# Tuning an antibody against a response regulator

The target is a response regulator, or one domain of it: MTTGLDGCRVLVVEDESLVAMLLETMLEDMGCTPVGPIGTVDEALEVIAADPGLDAALLDVNVAGRVVFPVASALAERNVPFLFSTGYGEGGLPDDWRGRPTIQKPFTEATVREALQKTLGISLA

The starting antibody Fv, with heavy (HC) and light (LC) chains each numbered sequentially: VH: QVQLQESGPELVKPGASVKISCKASGYTFTSIVMSWVKQSNGKSLEWIGIITTRKGKTNYNQKFKGKATLTVDQASSTAYMQLNSLTSEDSAVYYCVRFNFSSAFTFYWGQGTTLTVSS VL: DIVLTQSPSSIYASLGERVTLTCKASQDIRLTLNWFQQKPGKSPKTLIYRASNLADGVPSRFSGGGSGQDYSLTISSLEFEDIGIYYCLQAYIFPMTFGGGTRLEIK

All structures and outcomes here are computed, so every verdict on binding is a prediction rather than a measurement.

## The aromatic contacts

Trial 1: What happens with HC F101S and LC R30K/F94S? HC Phe101 rests against target Val19, Leu22 and Lys105 through Phe107. LC Arg30 pairs with target Asp15, and LC Phe94 covers target Ser17, Leu18 and Met21.

Prediction: The variant comes out far behind the starting design, our reference. No reliable pose emerges, perhaps because two small serines cannot replace the rings.

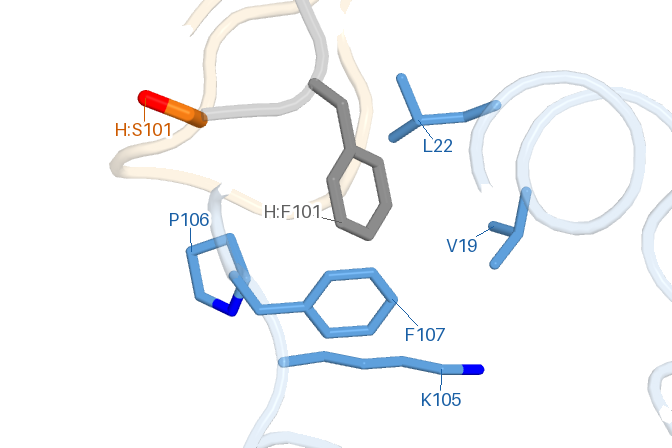
HC F101S near target Val19, Leu22 and Phe107, with the old side chain gray, the new one orange and the target blue. Dashes in these pictures mark polar contacts in a single prediction; some don't hold up in repeat predictions, and the text doesn't count them.

Trial 2: How does HC T52S/R54F with LC F94Y fare? Besides LC Phe94, this replaces HC Thr52, against target Met21 and Thr25, and HC Arg54, salt-bridged to target Asp29 and Glu109.

Prediction: The modelled interaction gets much weaker. HC Ser52 hydrogen-bonds to target Thr25, but HC Phe54 cannot form salt bridges and LC Tyr94 only grazes the target. These losses probably add up.

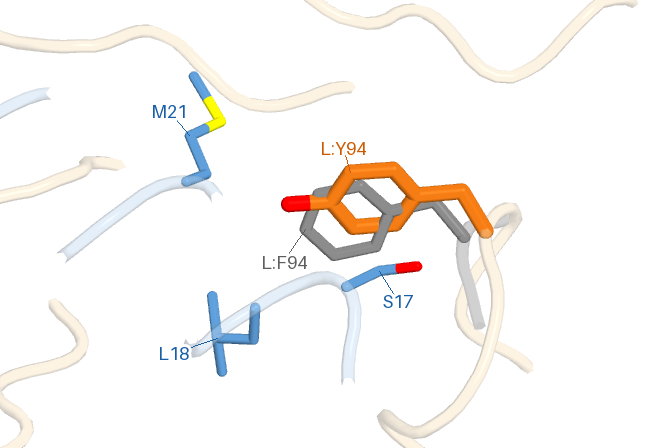
LC F94Y beside target Ser17, Leu18 and Met21.

Trial 3: What about HC I50L/T52P with LC Y92N? Both HC residues touch target Met21. LC Tyr92 lies against target Asp15 and Glu16, hydrogen-bonding to Asp15 and the Ser17 backbone.

Prediction: The set is strongly deleterious. Without a trustworthy pose, contacts cannot tell us why.

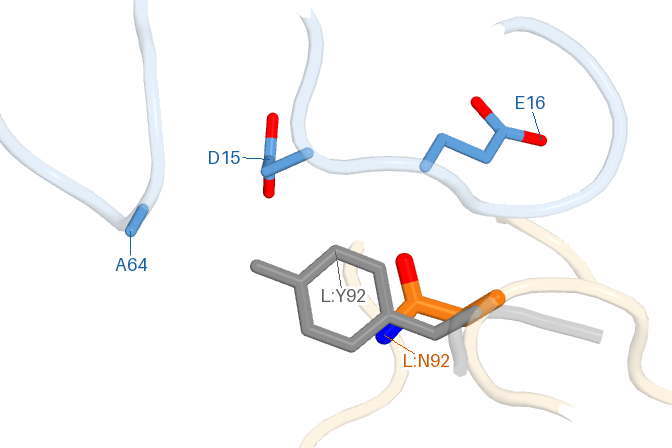
LC Y92N near target Asp15, Glu16 and Ala64.

## The acidic loop and neighbouring helix

Trial 4: What follows from HC F101M and LC R30T/I93Y? HC Phe101 sits on hydrophobic target residues, LC Arg30 reaches target Asp15 and Ala64, and LC Ile93 hardly touches anything.

Prediction: It falls behind the reference. HC Met101 still packs against target Val19, Leu22 and Phe107, and adds Met26. However, LC Thr30 disengages and HC Arg54 lets go of target Glu109, so lost charge pairing may contribute.

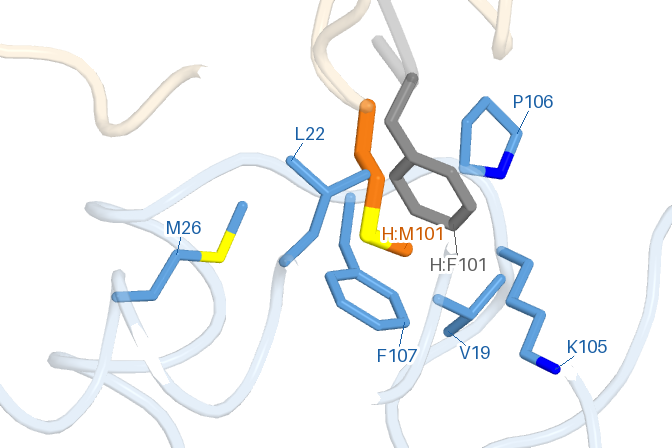
HC F101M among target Val19, Leu22, Met26 and Phe107.

Trial 5: Where does HC F99Y with LC R50N/Y92H land? HC Phe99 touches target Leu18, while LC Arg50 pairs with target Glu16 and leans on Tyr88. LC Tyr92 covers target Asp15 and Glu16.

Prediction: The modelled interaction weakens. HC Tyr99 keeps its contact, but LC Asn50 loses both partners and LC His92 retains only the backbone bond. A looser hold on the acidic loop is the likely cost.

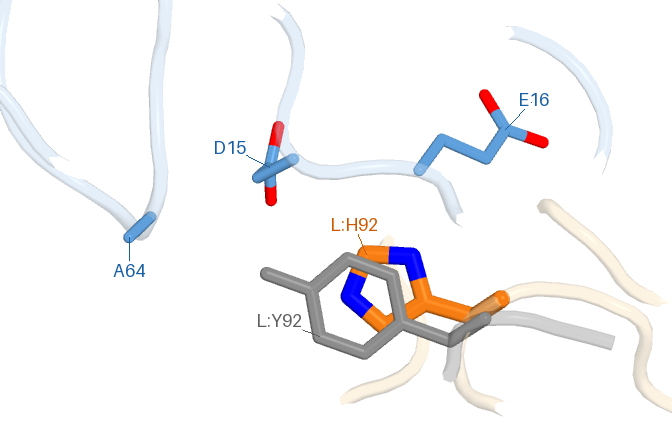
LC Y92H beside target Asp15, Glu16 and Ala64.

## The heavy-chain loops

Trial 6: What does HC I32V/R54S/S102P do? HC Arg54 bridges to target Asp29 and Glu109, while HC Ile32 and Ser102 only brush the surface.

Prediction: The change is about neutral. HC Ser54 hydrogen-bonds to target Thr25 and Glu28, and HC Ser31 to target Asp29, which may offset the missing salt bridges. The reference stays.

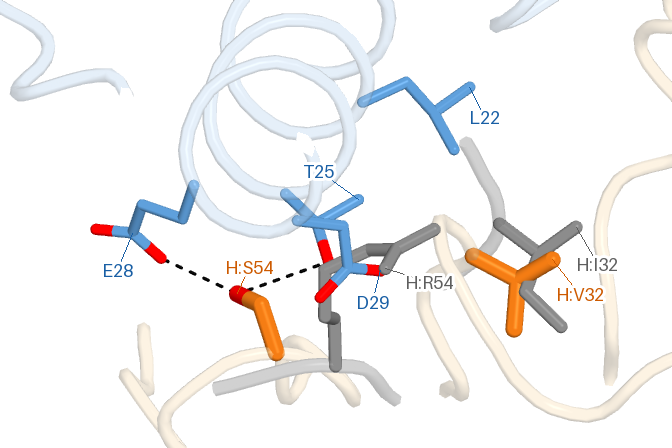
HC R54S/I32V near target Leu22, Thr25, Glu28 and Asp29, with the old binder laid onto the new pose.

Trial 7: And HC K55R/S102D/A104L? HC Lys55 rests on target Glu28, HC Ser102 skims target Pro106 through Thr108, and HC Ala104 has no lasting contact.

Prediction: This comes out ahead and becomes the reference, carrying all three mutations forward. HC Arg55 bonds to the target's Glu28 backbone and pairs with Asp29. HC Leu104 reaches target Tyr88 and Pro106, while HC Asp102 stays peripheral. Added charge pairing and packing could both help.

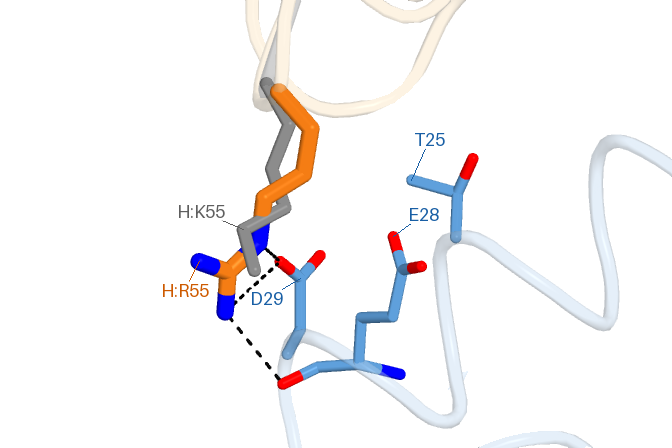
HC K55R beside target Thr25, Glu28 and Asp29.

Trial 8: What comes of HC T52L/F99L with LC T32V? HC Thr52 touches target Met21 and Thr25, HC Phe99 meets target Leu18, and LC Thr32 meets target Glu16.

Prediction: The set is beneficial, and all three mutations join the reference. HC Leu52 adds target Leu22 to its contacts, and HC Asn59 now touches target Met21. LC Val32 keeps its partner, while HC Leu99 nearly loses contact. Fuller coverage of the hydrophobic helix face is a plausible cause.

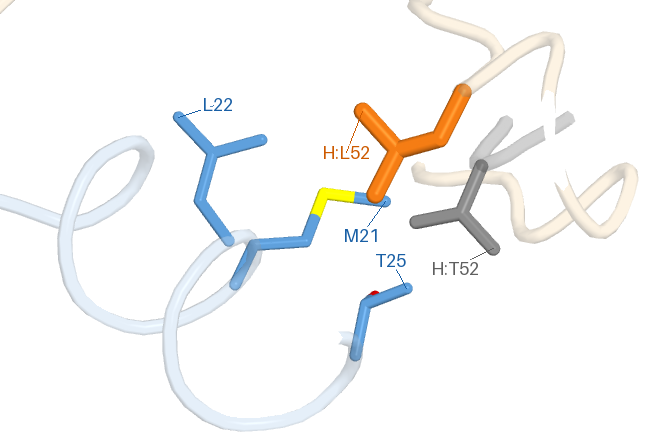
HC T52L against target Met21, Leu22 and Thr25.

## Charged edges and the helix face

Trial 9: How about HC R54F with LC Y92D/I93M? HC Arg54 pairs with target Asp29 and Glu109, LC Tyr92 covers target Asp15 and Glu16, and LC Ile93 is marginal.

Prediction: It trails the reference by a wide margin. HC Phe54 gives up the salt bridges, and LC Asp92 puts negative charge beside target Glu16, where repulsion is likely.

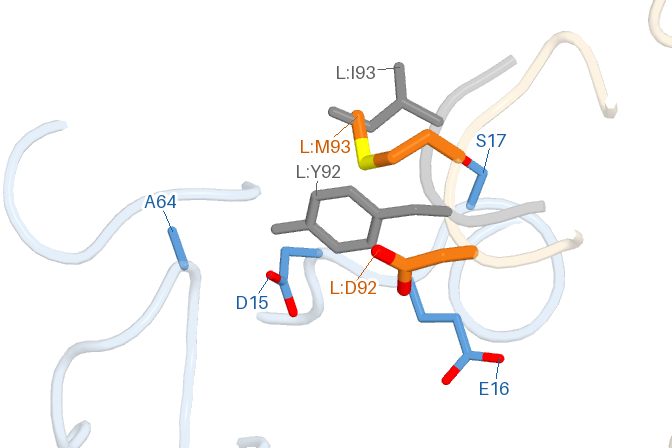
LC Y92D/I93M near target Asp15, Glu16 and Ser17.

Trial 10: What is the effect of HC I32Y/V33L/T53A? Of the three original residues, only HC Val33 even grazes the target, at Leu18 and Leu22.

Prediction: Little changes, and the reference stands. HC Leu33 gains target Met21 as HC Leu52 and Asn59 lose it, apparently trading one contact for others.

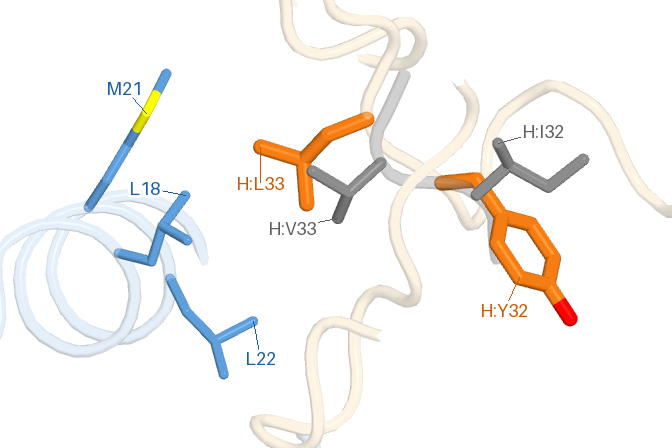
HC V33L/I32Y near target Leu18, Met21 and Leu22.

Trial 11: What happens with HC R54K and LC V32N/Y92R? HC Arg54 holds two salt bridges, and LC Val32 and Tyr92 both rest on target Glu16.

Prediction: The modelled interaction becomes far weaker. Yet HC Lys54 keeps both bridges, LC Asn32 hydrogen-bonds to target Glu16, and LC Arg92 pairs with target Asp15. Polar bonds may not repay the lost packing.

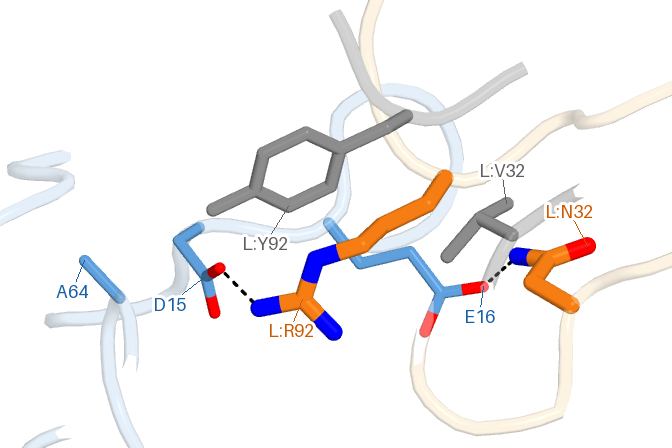
LC Y92R/V32N beside target Asp15, Glu16 and Ala64.

## Around target Leu18 and Met21

Trial 12: How does HC L104D with LC I93F/F94T do? In the current reference, HC Leu104 sits on target Leu18 and Leu22. LC Phe94 covers target Ser17, Leu18 and Met21, and LC Ile93 barely makes contact.

Prediction: The set is heavily deleterious. HC Asp104 disengages and LC Thr94 only hydrogen-bonds to target Ser17, probably leaving the hydrophobic patch poorly covered.

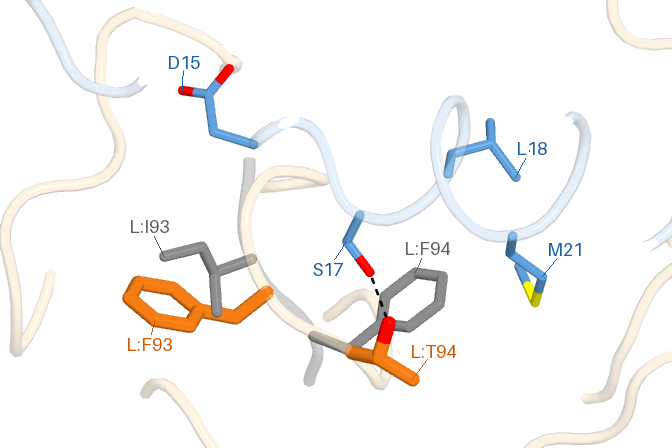
LC F94T/I93F near target Ser17, Leu18 and Met21.

Trial 13: What about HC K57P/N59D with LC Y92G? Both HC residues touch target Met21, and HC Lys57 also pairs with target Glu24 and Glu28. LC Tyr92 lies on the acidic loop.

Prediction: It lands far behind. Both HC positions lose contact, and LC Gly92 keeps only its backbone bond. Lost packing and a more negative binder surface likely both hurt.

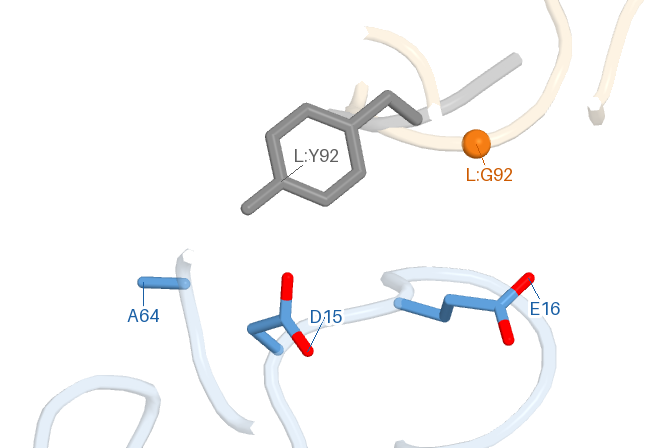
LC Y92G near target Asp15, Glu16 and Ala64.

Trial 14: Where does HC N59Q/L99G with LC F94Y finish? HC Asn59 touches target Met21, HC Leu99 grazes target Leu18, and LC Phe94 packs against both.

Prediction: The modelled interaction weakens sharply, although HC Gln59 and LC Tyr94 preserve the old contacts. Contacts explain little here, though HC Gly99 might loosen its loop.

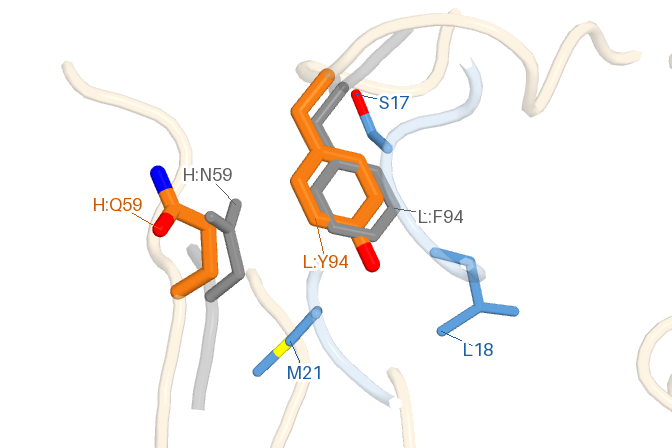
LC F94Y and HC N59Q beside target Ser17, Leu18 and Met21.

Trial 15: What results from HC L52F/L104R with LC Y92W? HC Leu52 covers target Met21, Leu22 and Thr25, HC Leu104 covers target Leu18 and Leu22, and LC Tyr92 holds the acidic loop.

Prediction: The variant comes out behind. Both new rings keep their predecessors' contacts, but HC Arg104 leaves the leucines for target Pro106, suggesting that charge suits this spot poorly.

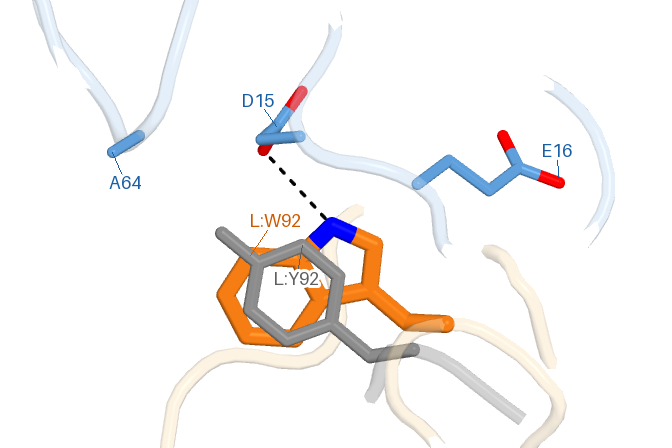
LC Y92W beside target Asp15, Glu16 and Ala64.

## What this target wants

The best design comes from trial 8, carries HC T52L/K55R/F99L/S102D/A104L and LC T32V, and is predicted to bind better than the start: VH: QVQLQESGPELVKPGASVKISCKASGYTFTSIVMSWVKQSNGKSLEWIGIILTRRGKTNYNQKFKGKATLTVDQASSTAYMQLNSLTSEDSAVYYCVRLNFDSLFTFYWGQGTTLTVSS VL: DIVLTQSPSSIYASLGERVTLTCKASQDIRLVLNWFQQKPGKSPKTLIYRASNLADGVPSRFSGGGSGQDYSLTISSLEFEDIGIYYCLQAYIFPMTFGGGTRLEIK

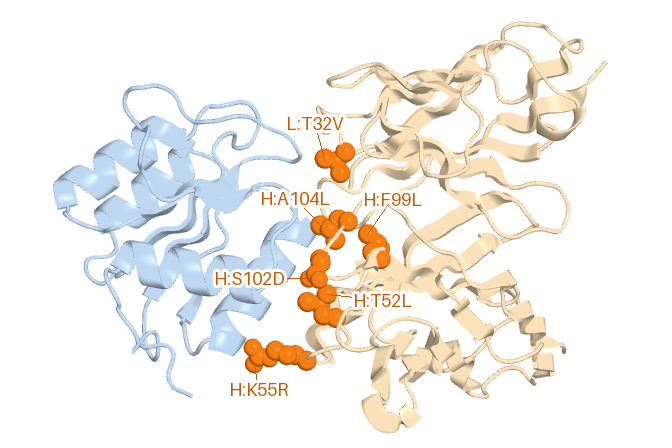
The final complex, with the target pale blue, the binder pale orange and side chains that differ from the start as orange spheres.

The predictions favor hydrophobic coverage of target Leu18, Met21, Leu22 and Met26, supplied by HC Ile50, Leu52, Phe101 and Leu104 and LC Phe94. HC Phe105 adds packing on target Tyr88.

Around that patch, they favor positive charge. HC Arg54, Arg55 and Lys57 meet target Glu24, Glu28, Asp29 and Glu109, although a variant with HC Ser54 holds level. LC Arg30 and Arg50 pair with target Asp15 and Glu16, with LC Tyr92 packed alongside.

The models argue against small or charged replacements on the hydrophobic patch, and against acids facing the target's acids. Every variant replacing LC Tyr92 or Phe94 falls behind, so both look worth keeping. Because mutations always come in groups, these single-position preferences remain inferences.